The target is a bacterial SAM-dependent methyltransferase, one of a class of enzymes that transfer methyl groups from S-adenosylmethionine. The site considered here comprises mainly its N-terminal segment, the helix that follows, and a loop from much later in the chain.

Target sequence: MMYVEDKESFWENIYLDNDAGWDLGGATPVFERVSEELKVGKVCIVGCGRGYDAIMFAKKGFEVTAIDFADTAIGDLKKMAQENKVYVETLKKNVFDIPHKYYGQYDYVIEQTCFCAINPNRRKEYEEMAFRLLKPNALLIGLWFPLDKSKLDDGPPYGVSEKELKIFFSERWDKEKEEFPSDSIATRKNREKLIVFKKINRFDL

The binder is a 68-residue minibinder with two helices joined by a loop.

Starting sequence: NPLIDAAQDEFVKFYLPVRKELRRRLRRLQREGASPEAIEAAREAQRALRRLSDSFKAAMEELDRLTR

Predicted starting complex, target first:
């Protein structure tokens, strides 16, 4: 049984009403910069929206899987992929219902506005989802937002705190990078932090 | 369960316009420099809507269990 944020109709109605406040209208500048520092590989974008970042990664030669629950978001992404002559594997699923065949497949998982979009009571399940998608020693690359709001305040987006992130991404993760990006978009500057978590493999050689 | 899925979709259709209105009211109060008491009352209205959503979920879980 589902929270309202778990219903496909919740997100689709927001898109149909043109009320998608998370939609940047283009690729995320911080992720454009970060992608230049990454070895090309397999990337999964969770809660991809209309897919601007998915297209950006695909143009740079990454093998992209993009996940969103809304028909409008996935439809726009497919159209954009065709227009840009790139391939993006699209998955219209709730991030909590990802098929097992995707587990352990990714060098990178990209997080922006997905963690704050889910019901806060499911945040541990988000950590498990991200952990299962990643290869050993692979990276969860997140823009964690909004930092200036409580998870108890109105959402989505539900507030995110660094203390809470330490609780969820602890014993089986290492923090590889942490910064307030200088290239955040104006409305998110100082309200988001780039934090890169590495999946620990206790048997990694 | 189709009936529970339909009920949840109808609840979403009710929930989203109310959430939008409550957000608009809070932003207006903040922009206009309203008293801390008025701002807190607006935040409490948002929390009440979230509590209604949680209660609806619990009721639907109970109905699903009882109608299997």
């Amino acid at each position: 049984m589902m929270y309202v944020e778990d219903k496909e109709s919740f997100w689709e109605n927001i898109y149909l009403d043109n009320d998608a406040g998370w939609d940047l209208g283009g690729a995320t500048p911080v992720f454009e910069r970060v992608s230049e520092e990454l070895k090309v590989g397999k990337v999964c974008i969770v809660g991809c929206g209309r897919g601007y970042d998915a297209i950006m990664f695909a143009k740079k030669g990454f093998e992209v899987t993009a996940i969103d629950f809304a028909d409008t978001a996935i439809g726009d992404l497919k159209k954009m992929a065709q227009e840009n002559k790139v391939y993006v594997e699209t998955l219209k699923k709730n991030v909590f219902d990802i098929p097992h065949k995707y587990y352990g497949q990714y060098d990178y998982v990209i997080e922006q506005t997905c963690f704050c979009a889910i019901n806060p009571n499911r945040r541990k399940e988000y950590e498990e989802m991200a952990f299962r998608l990643l290869k050993p020693n692979a990276l969860l690359i997140g823009l964690w937002f909004p930092l200036d709001k409580s998870k108890l305040d109105d959402g989505p987006p539900y507030g995110v705190s660094e203390k809470e992130l330490k609780i969820f991404f602890s014993e089986r993760w290492d923090k590889e990078k942490e910064e307030f990006p200088s290239d955040s978009i104006a409305t998110r500057k100082n309200r988001e932090k780039l934090i890169v978590f590495k999946k620990i493999n206790r048997f990694d050689l | 369960n189709p009936l529970i899925d339909a009920a949840q979709d109808e609840f979403v259709k009710f929930y989203l316009p109310v959430r939008k209105e409550l957000r608009r009211r809070l932003r207006r109060l903040q922009r206009e420099g309203a008293s801390p008491e008025a701002i807190e009352a607006a935040r409490e209205a948002q929390r009440a809507l979230r509590r209604l959503s949680d209660s609806f979920k619990a009721a639907m879980e109970e109905l699903d269990r009882l109608t299997r």

Every structure and outcome described here is computed, and none rests on a binding measurement. Each trial applies one or more changes to the template, meaning the best design so far. The first template is the starting design, which cannot be placed on the target with confidence.

Trial 1 makes the change Ile4Val, and predicted binding stays about the same. The change removes one carbon from a branched side chain near the start of the binder's first helix. Neither design has a reliable pose, so there are no contacts to compare, and the template keeps Ile4.

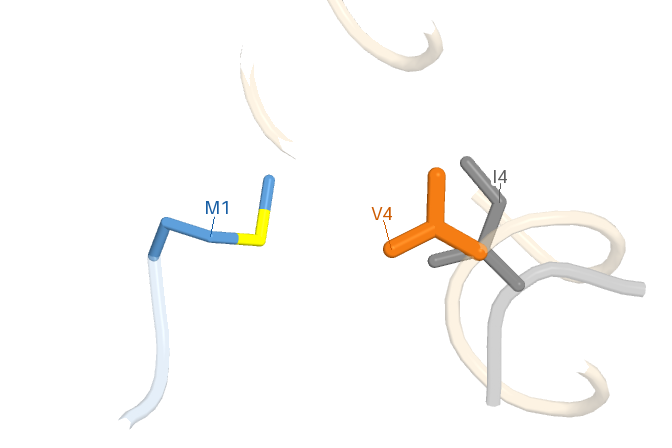
Ile4Val is shown with target Met1, with the old side chain in gray, the new one in orange and the target in blue. Each close-up shows one of several predicted models, with close polar atoms joined by dashes; the description keeps to bonds found in a majority of the models.

In trial 2, Arg19Gln improves the modelled interface. The binder now takes up a defined position, in which Gln19, on its first helix, hydrogen-bonds to target Asp154 and to the backbone of target Gly155. Glutamine is shorter than arginine, and its neutral amide can both donate and accept hydrogen bonds, which may suit the geometry of this target loop. The variant becomes the template.

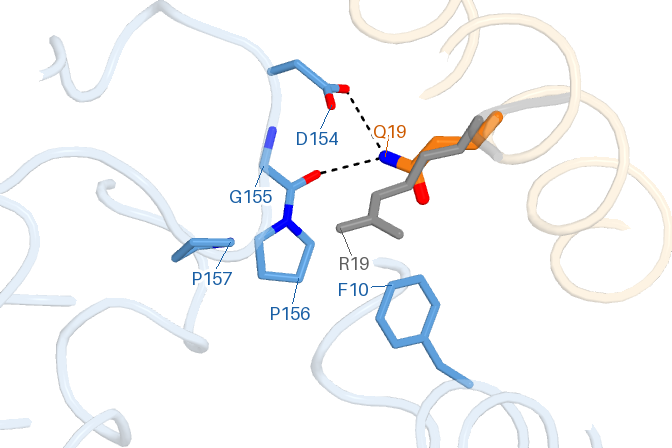
Arg19Gln is shown with target Phe10, Asp154, Gly155, Pro156 and Pro157.

Trial 3, Val12Phe + Ser53Lys, is predicted to bind far more weakly. In the template, Val12 on the first helix rests against target Val4, Lys7 and Phe10, while Ser53 on the second only grazes target Val4. The variant can no longer be placed reliably. Both replacements are larger and may crowd this part of the interface, but their effects cannot be separated. Neither is kept.

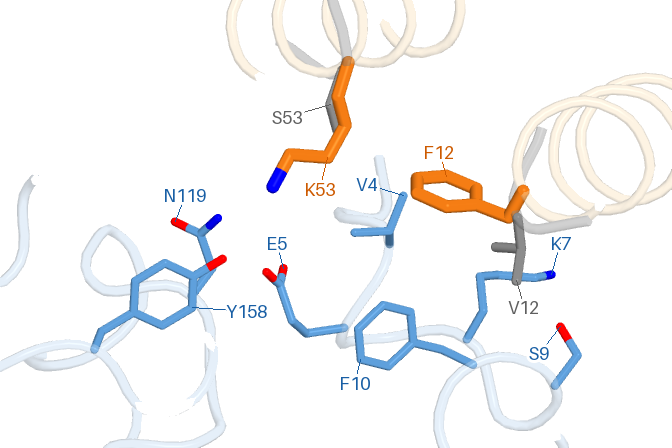
Val12Phe + Ser53Lys is overlaid on the template's pose, among target residues including Val4, Glu5, Lys7 and Phe10.

Trial 4 introduces Gln46Asn, which is expected to reduce affinity. On the binder's second helix, both the old and the new side chain lie against target Asp154. The shorter amide may fit there less well, although the contacts show no clear reason for the loss. Gln46 stays.

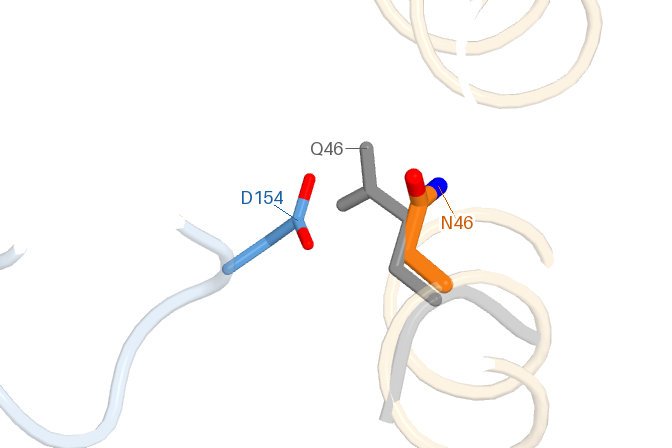
Gln46Asn is shown beside target Asp154.

With Arg23His, in trial 5, the modelled interface deteriorates. Arg23 reaches from the first helix to lie along target Asp154, forms a salt bridge with it, and hydrogen-bonds to the backbone of target Gly155 and Pro156. His23 holds no lasting contact, probably because it lacks the length and the dependable positive charge of arginine. A new salt bridge between binder Arg43 and target Asp153 does not make up the difference, and the change is dropped.

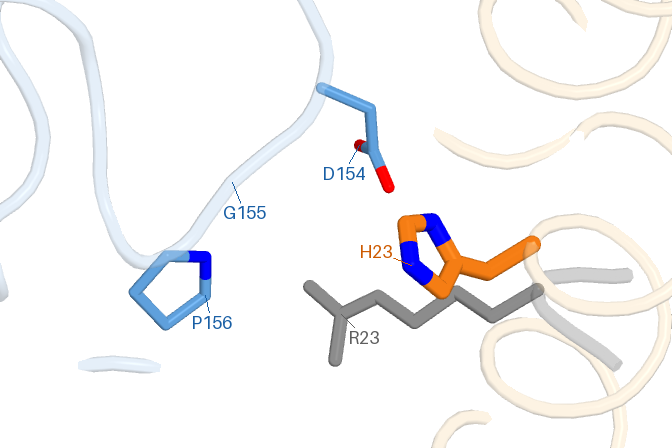
Arg23His is shown with target Asp154, Gly155 and Pro156.

Trial 6 combines Lys20Arg + Arg50Ser and is expected to reduce affinity greatly. In the template, Lys20 on the first helix forms a salt bridge with target Asp19. Arg50 on the second pairs with target Glu5, and both leans on and hydrogen-bonds to target Tyr158. The variant has no dependable pose. Arg50Ser seems the likelier cause, since it removes both charge and reach whereas Lys20Arg preserves them, but neither change is tested alone. Both are discarded.

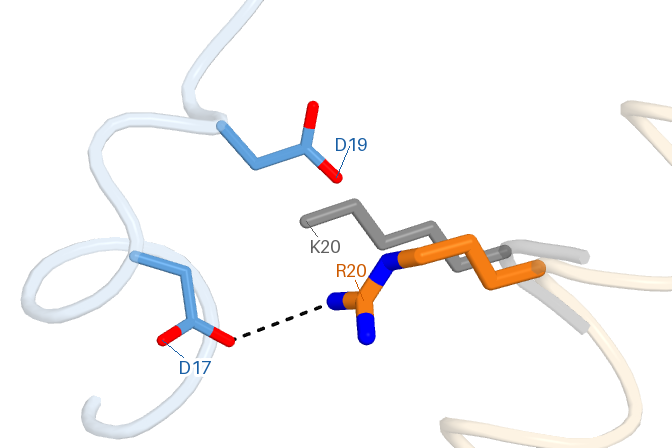
Lys20Arg is shown with target Asp17 and Asp19.

In trial 7, Asp5Glu + Lys57Phe is predicted to bind far more tightly. Binder position 5, on the first helix, only brushes target Lys7 with either acid. On the second helix, Lys57 lies against target Met1, Met2 and Tyr3, whereas Phe57 covers target Met2, Tyr3, Val4 and Lys7. Nearby, binder Gln8 gains a hydrogen bond to target Lys7, and binder Phe11 and Val12 lose their packing against target Val4. An aromatic ring plausibly suits this largely nonpolar patch better than a flexible, charged lysine, though the gain can be assigned only to the pair. Both changes enter the template.

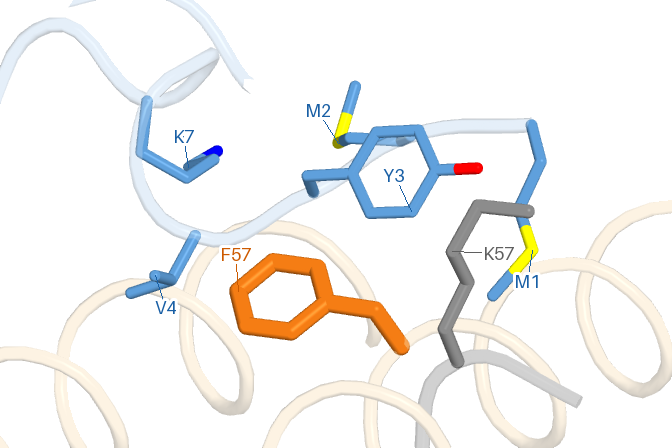
Lys57Phe is shown with target Met1, Met2, Tyr3, Val4 and Lys7.

Trial 8 restores a starting residue with Gln19Arg, and the modelled interface deteriorates. Arg19 hydrogen-bonds to the backbone of target Gly155 and Pro156 but lacks glutamine's bond to target Asp154. Binder Arg23 also loses its bond to the Gly155 backbone, and binder Lys20 its salt bridge with target Asp19. The two arginines, one helical turn apart, may be competing for the same backbone carbonyls. The template retains Gln19.

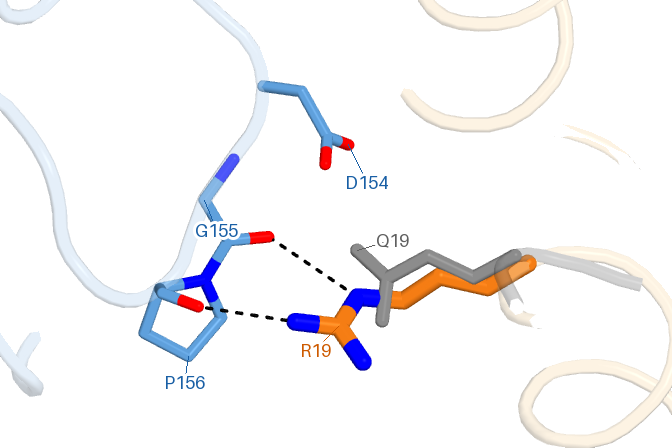
Gln19Arg is shown beside target Asp154, Gly155 and Pro156.

Ala59Ser, in trial 9, leaves the expected affinity essentially unchanged. This position on the second helix makes no sustained contact with the target before or after, so the added hydroxyl has no evident partner there. The change is not adopted.

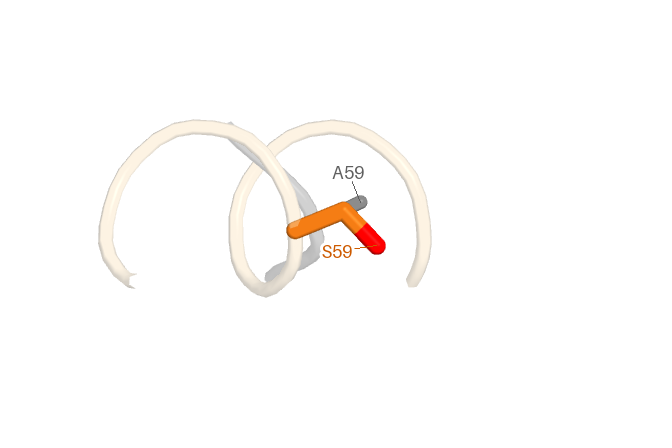
Ala59Ser is shown with no target residue close enough to draw.

Trial 10, Arg24Lys, is predicted to bind about as tightly as the template. Although it directly follows Arg23 on the first helix, position 24 does not engage the target with either basic residue, consistent with successive helical side chains pointing in different directions. Arg24 remains.

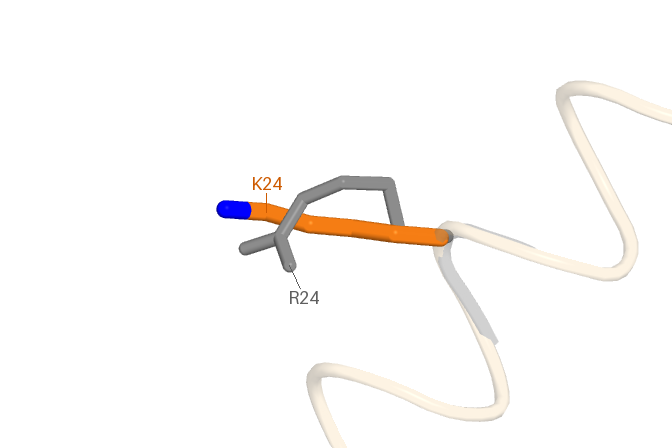
Arg24Lys is shown without any target residue nearby.

In trial 11, Ala34Gly leaves the modelled interface much as it was. The position lies in the loop between the binder's helices, and neither residue holds a contact with the target. Any flexibility that glycine adds appears to matter little, and the template is unchanged.

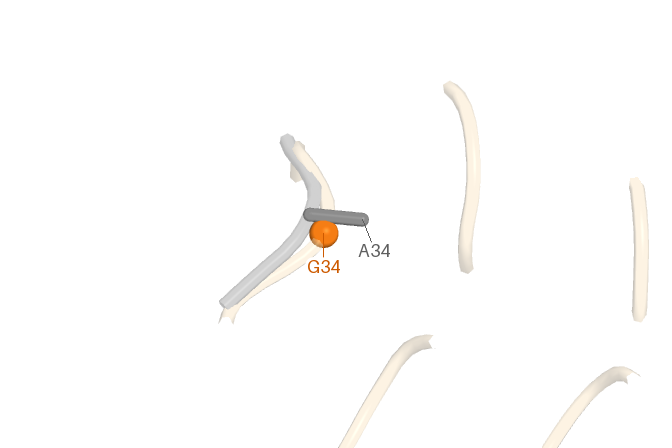
Ala34Gly is shown, with the target too distant to be drawn.

Trial 12 pairs Ile4Val + Gln19Arg and is expected to reduce affinity. Binder position 4 has no stable target contact in either form. Arg19 repeats the pattern of trial 8, trading the bond to target Asp154 for one to the Pro156 backbone, while binder Lys20 releases target Asp19 and binder Arg23 releases target Gly155. Since Gln19Arg alone has a similar effect, it probably accounts for the result. Neither change is carried forward.

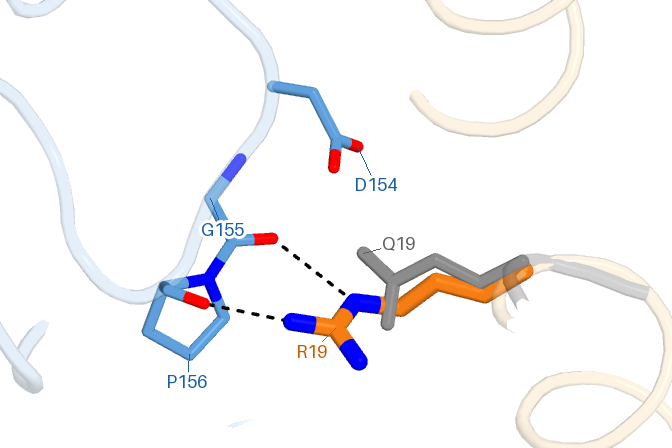
Gln19Arg is shown with target residues Asp154, Gly155 and Pro156.

Trial 13 applies Ile4Val alone, and predicted affinity holds about level. Neither side chain has a persistent contact with the target, which agrees with trial 1 and supports attributing the loss in trial 12 to Arg19. Ile4 is again retained.

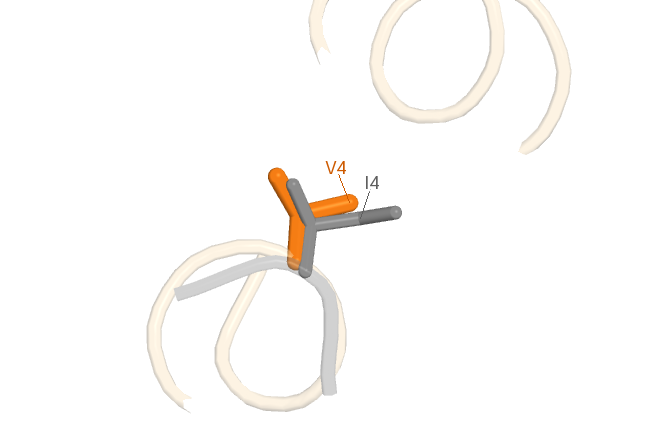
Ile4Val is shown with no target residue within drawing range.

In trial 14, Asp9Glu + Arg23Asp is predicted to bind more weakly. On the first helix, Glu9 preserves the salt bridge to target Lys7 and the hydrogen bond to target Ser9 made by Asp9. Asp23, however, keeps none of arginine's contacts with target Asp154, Gly155 and Pro156, and brings a negative charge toward an acidic loop. Together with trial 5, this suggests that the loss arises at position 23, although Glu9 is not tested separately. Binder Leu16 gains packing against target Asn13, but the template stands.

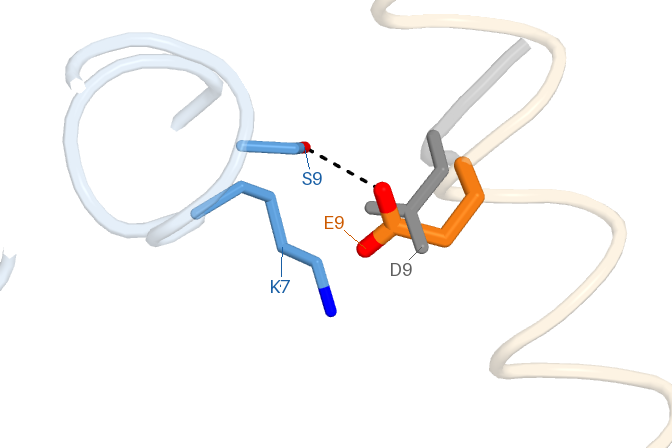
Asp9Glu is shown with target Lys7 and Ser9.

Glu21Lys, in trial 15, has no appreciable effect on the modelled interface. Neither residue at this first-helix position contacts the target consistently, which may explain why even a charge reversal is tolerated. The template keeps Glu21.

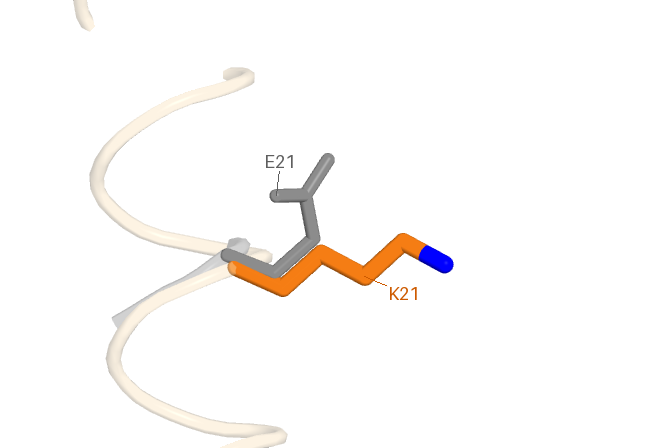
Glu21Lys is shown with no target residue near enough to include.

Trial 16 makes the change Asp9Thr, which is expected to reduce affinity. Asp9 pairs with target Lys7 and hydrogen-bonds to target Ser9, whereas the neutral Thr9 only skims Ser9. Binder Glu5 takes up a salt bridge with target Lys7, and binder Leu16 settles against target Asn13, apparently without compensating fully. A carboxylate seems to serve this position well because it can engage an amine and a hydroxyl together. Asp9 is kept.

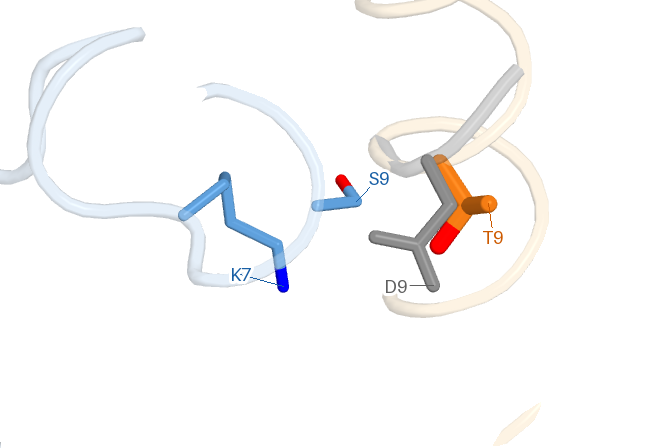
Asp9Thr is shown beside target Lys7 and Ser9.

With Glu5Lys + Ser53Glu, in trial 17, the modelled interface deteriorates sharply. Binder Lys5, like the glutamate before it, makes only marginal contact with target Lys7, but binder Asp9 loses its salt bridge to that residue. Where Ser53 grazes target Val4, Glu53 presses against it and hydrogen-bonds to its backbone, while also approaching the like charge of target Glu5. Binder Phe11 regains contact with target Val4, and binder Arg43 pairs with target Asp153. Unfavorable charge at either changed position may outweigh these added contacts. Both changes are dropped.

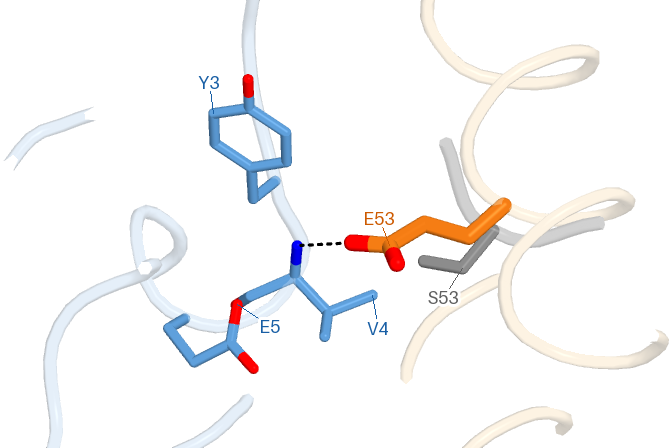
Ser53Glu is shown with target Tyr3, Val4 and Glu5.

Trial 18, Val12Tyr + Phe57Asp, is predicted to bind much more weakly. In the template, Val12 sits against target Lys7 and Phe10, and Phe57 against target Met2, Tyr3, Val4 and Lys7. The variant has no well-defined placement. Tyrosine may be too bulky at position 12, as phenylalanine may be in trial 3, and aspartate puts a charge where a ring covered nonpolar surface. Either could be responsible, and neither is kept.

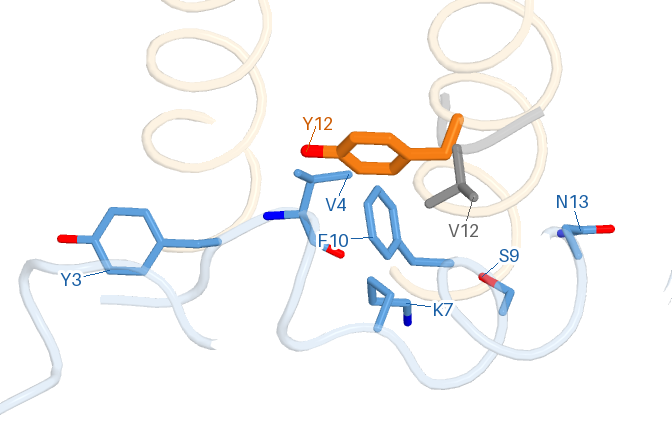
Val12Tyr is overlaid on the template's pose, among target residues including Val4, Lys7, Phe10 and Asn13.

The best design overall is the one from trial 7, which carries Asp5Glu + Arg19Gln + Lys57Phe. It is predicted to bind far more tightly than the starting design, and its interface is modelled with confidence.

Final sequence: NPLIEAAQDEFVKFYLPVQKELRRRLRRLQREGASPEAIEAAREAQRALRRLSDSFFAAMEELDRLTR

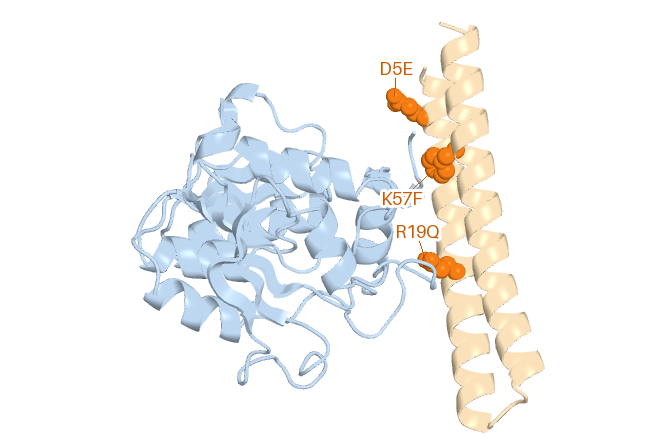
The final complex is shown with the target in pale blue, the binder in pale orange and the side chains that differ from the start as orange spheres.

At the target's N-terminal segment and helix, the predictions favor nonpolar packing edged by polar contacts. Binder Phe57 covers the patch around target Met2, Tyr3 and Val4, while binder Val12, Tyr15 and Leu16 gather around target Phe10. An acid at binder position 9 engages target Lys7 and Ser9, supported by binder Gln8 on Lys7, and binder Lys20 pairs with target Asp19. At the target loop around Asp154, the predictions favor a neutral glutamine at binder position 19 beside a long, positive arginine at 23, with glutamine rather than asparagine at 46. Binder Arg50 lies against target Tyr158 nearby.

The predictions disfavor arginine at binder position 19, histidine at 23 and threonine at 9. On the less direct evidence of paired changes, they also argue against aromatic residues at 12, serine at 50, long charged residues at 53, lysine at 5, and aspartate at 23 or 57. The changes tried at positions 4, 21, 24, 34 and 59, which hold no lasting target contact, offer no predicted benefit.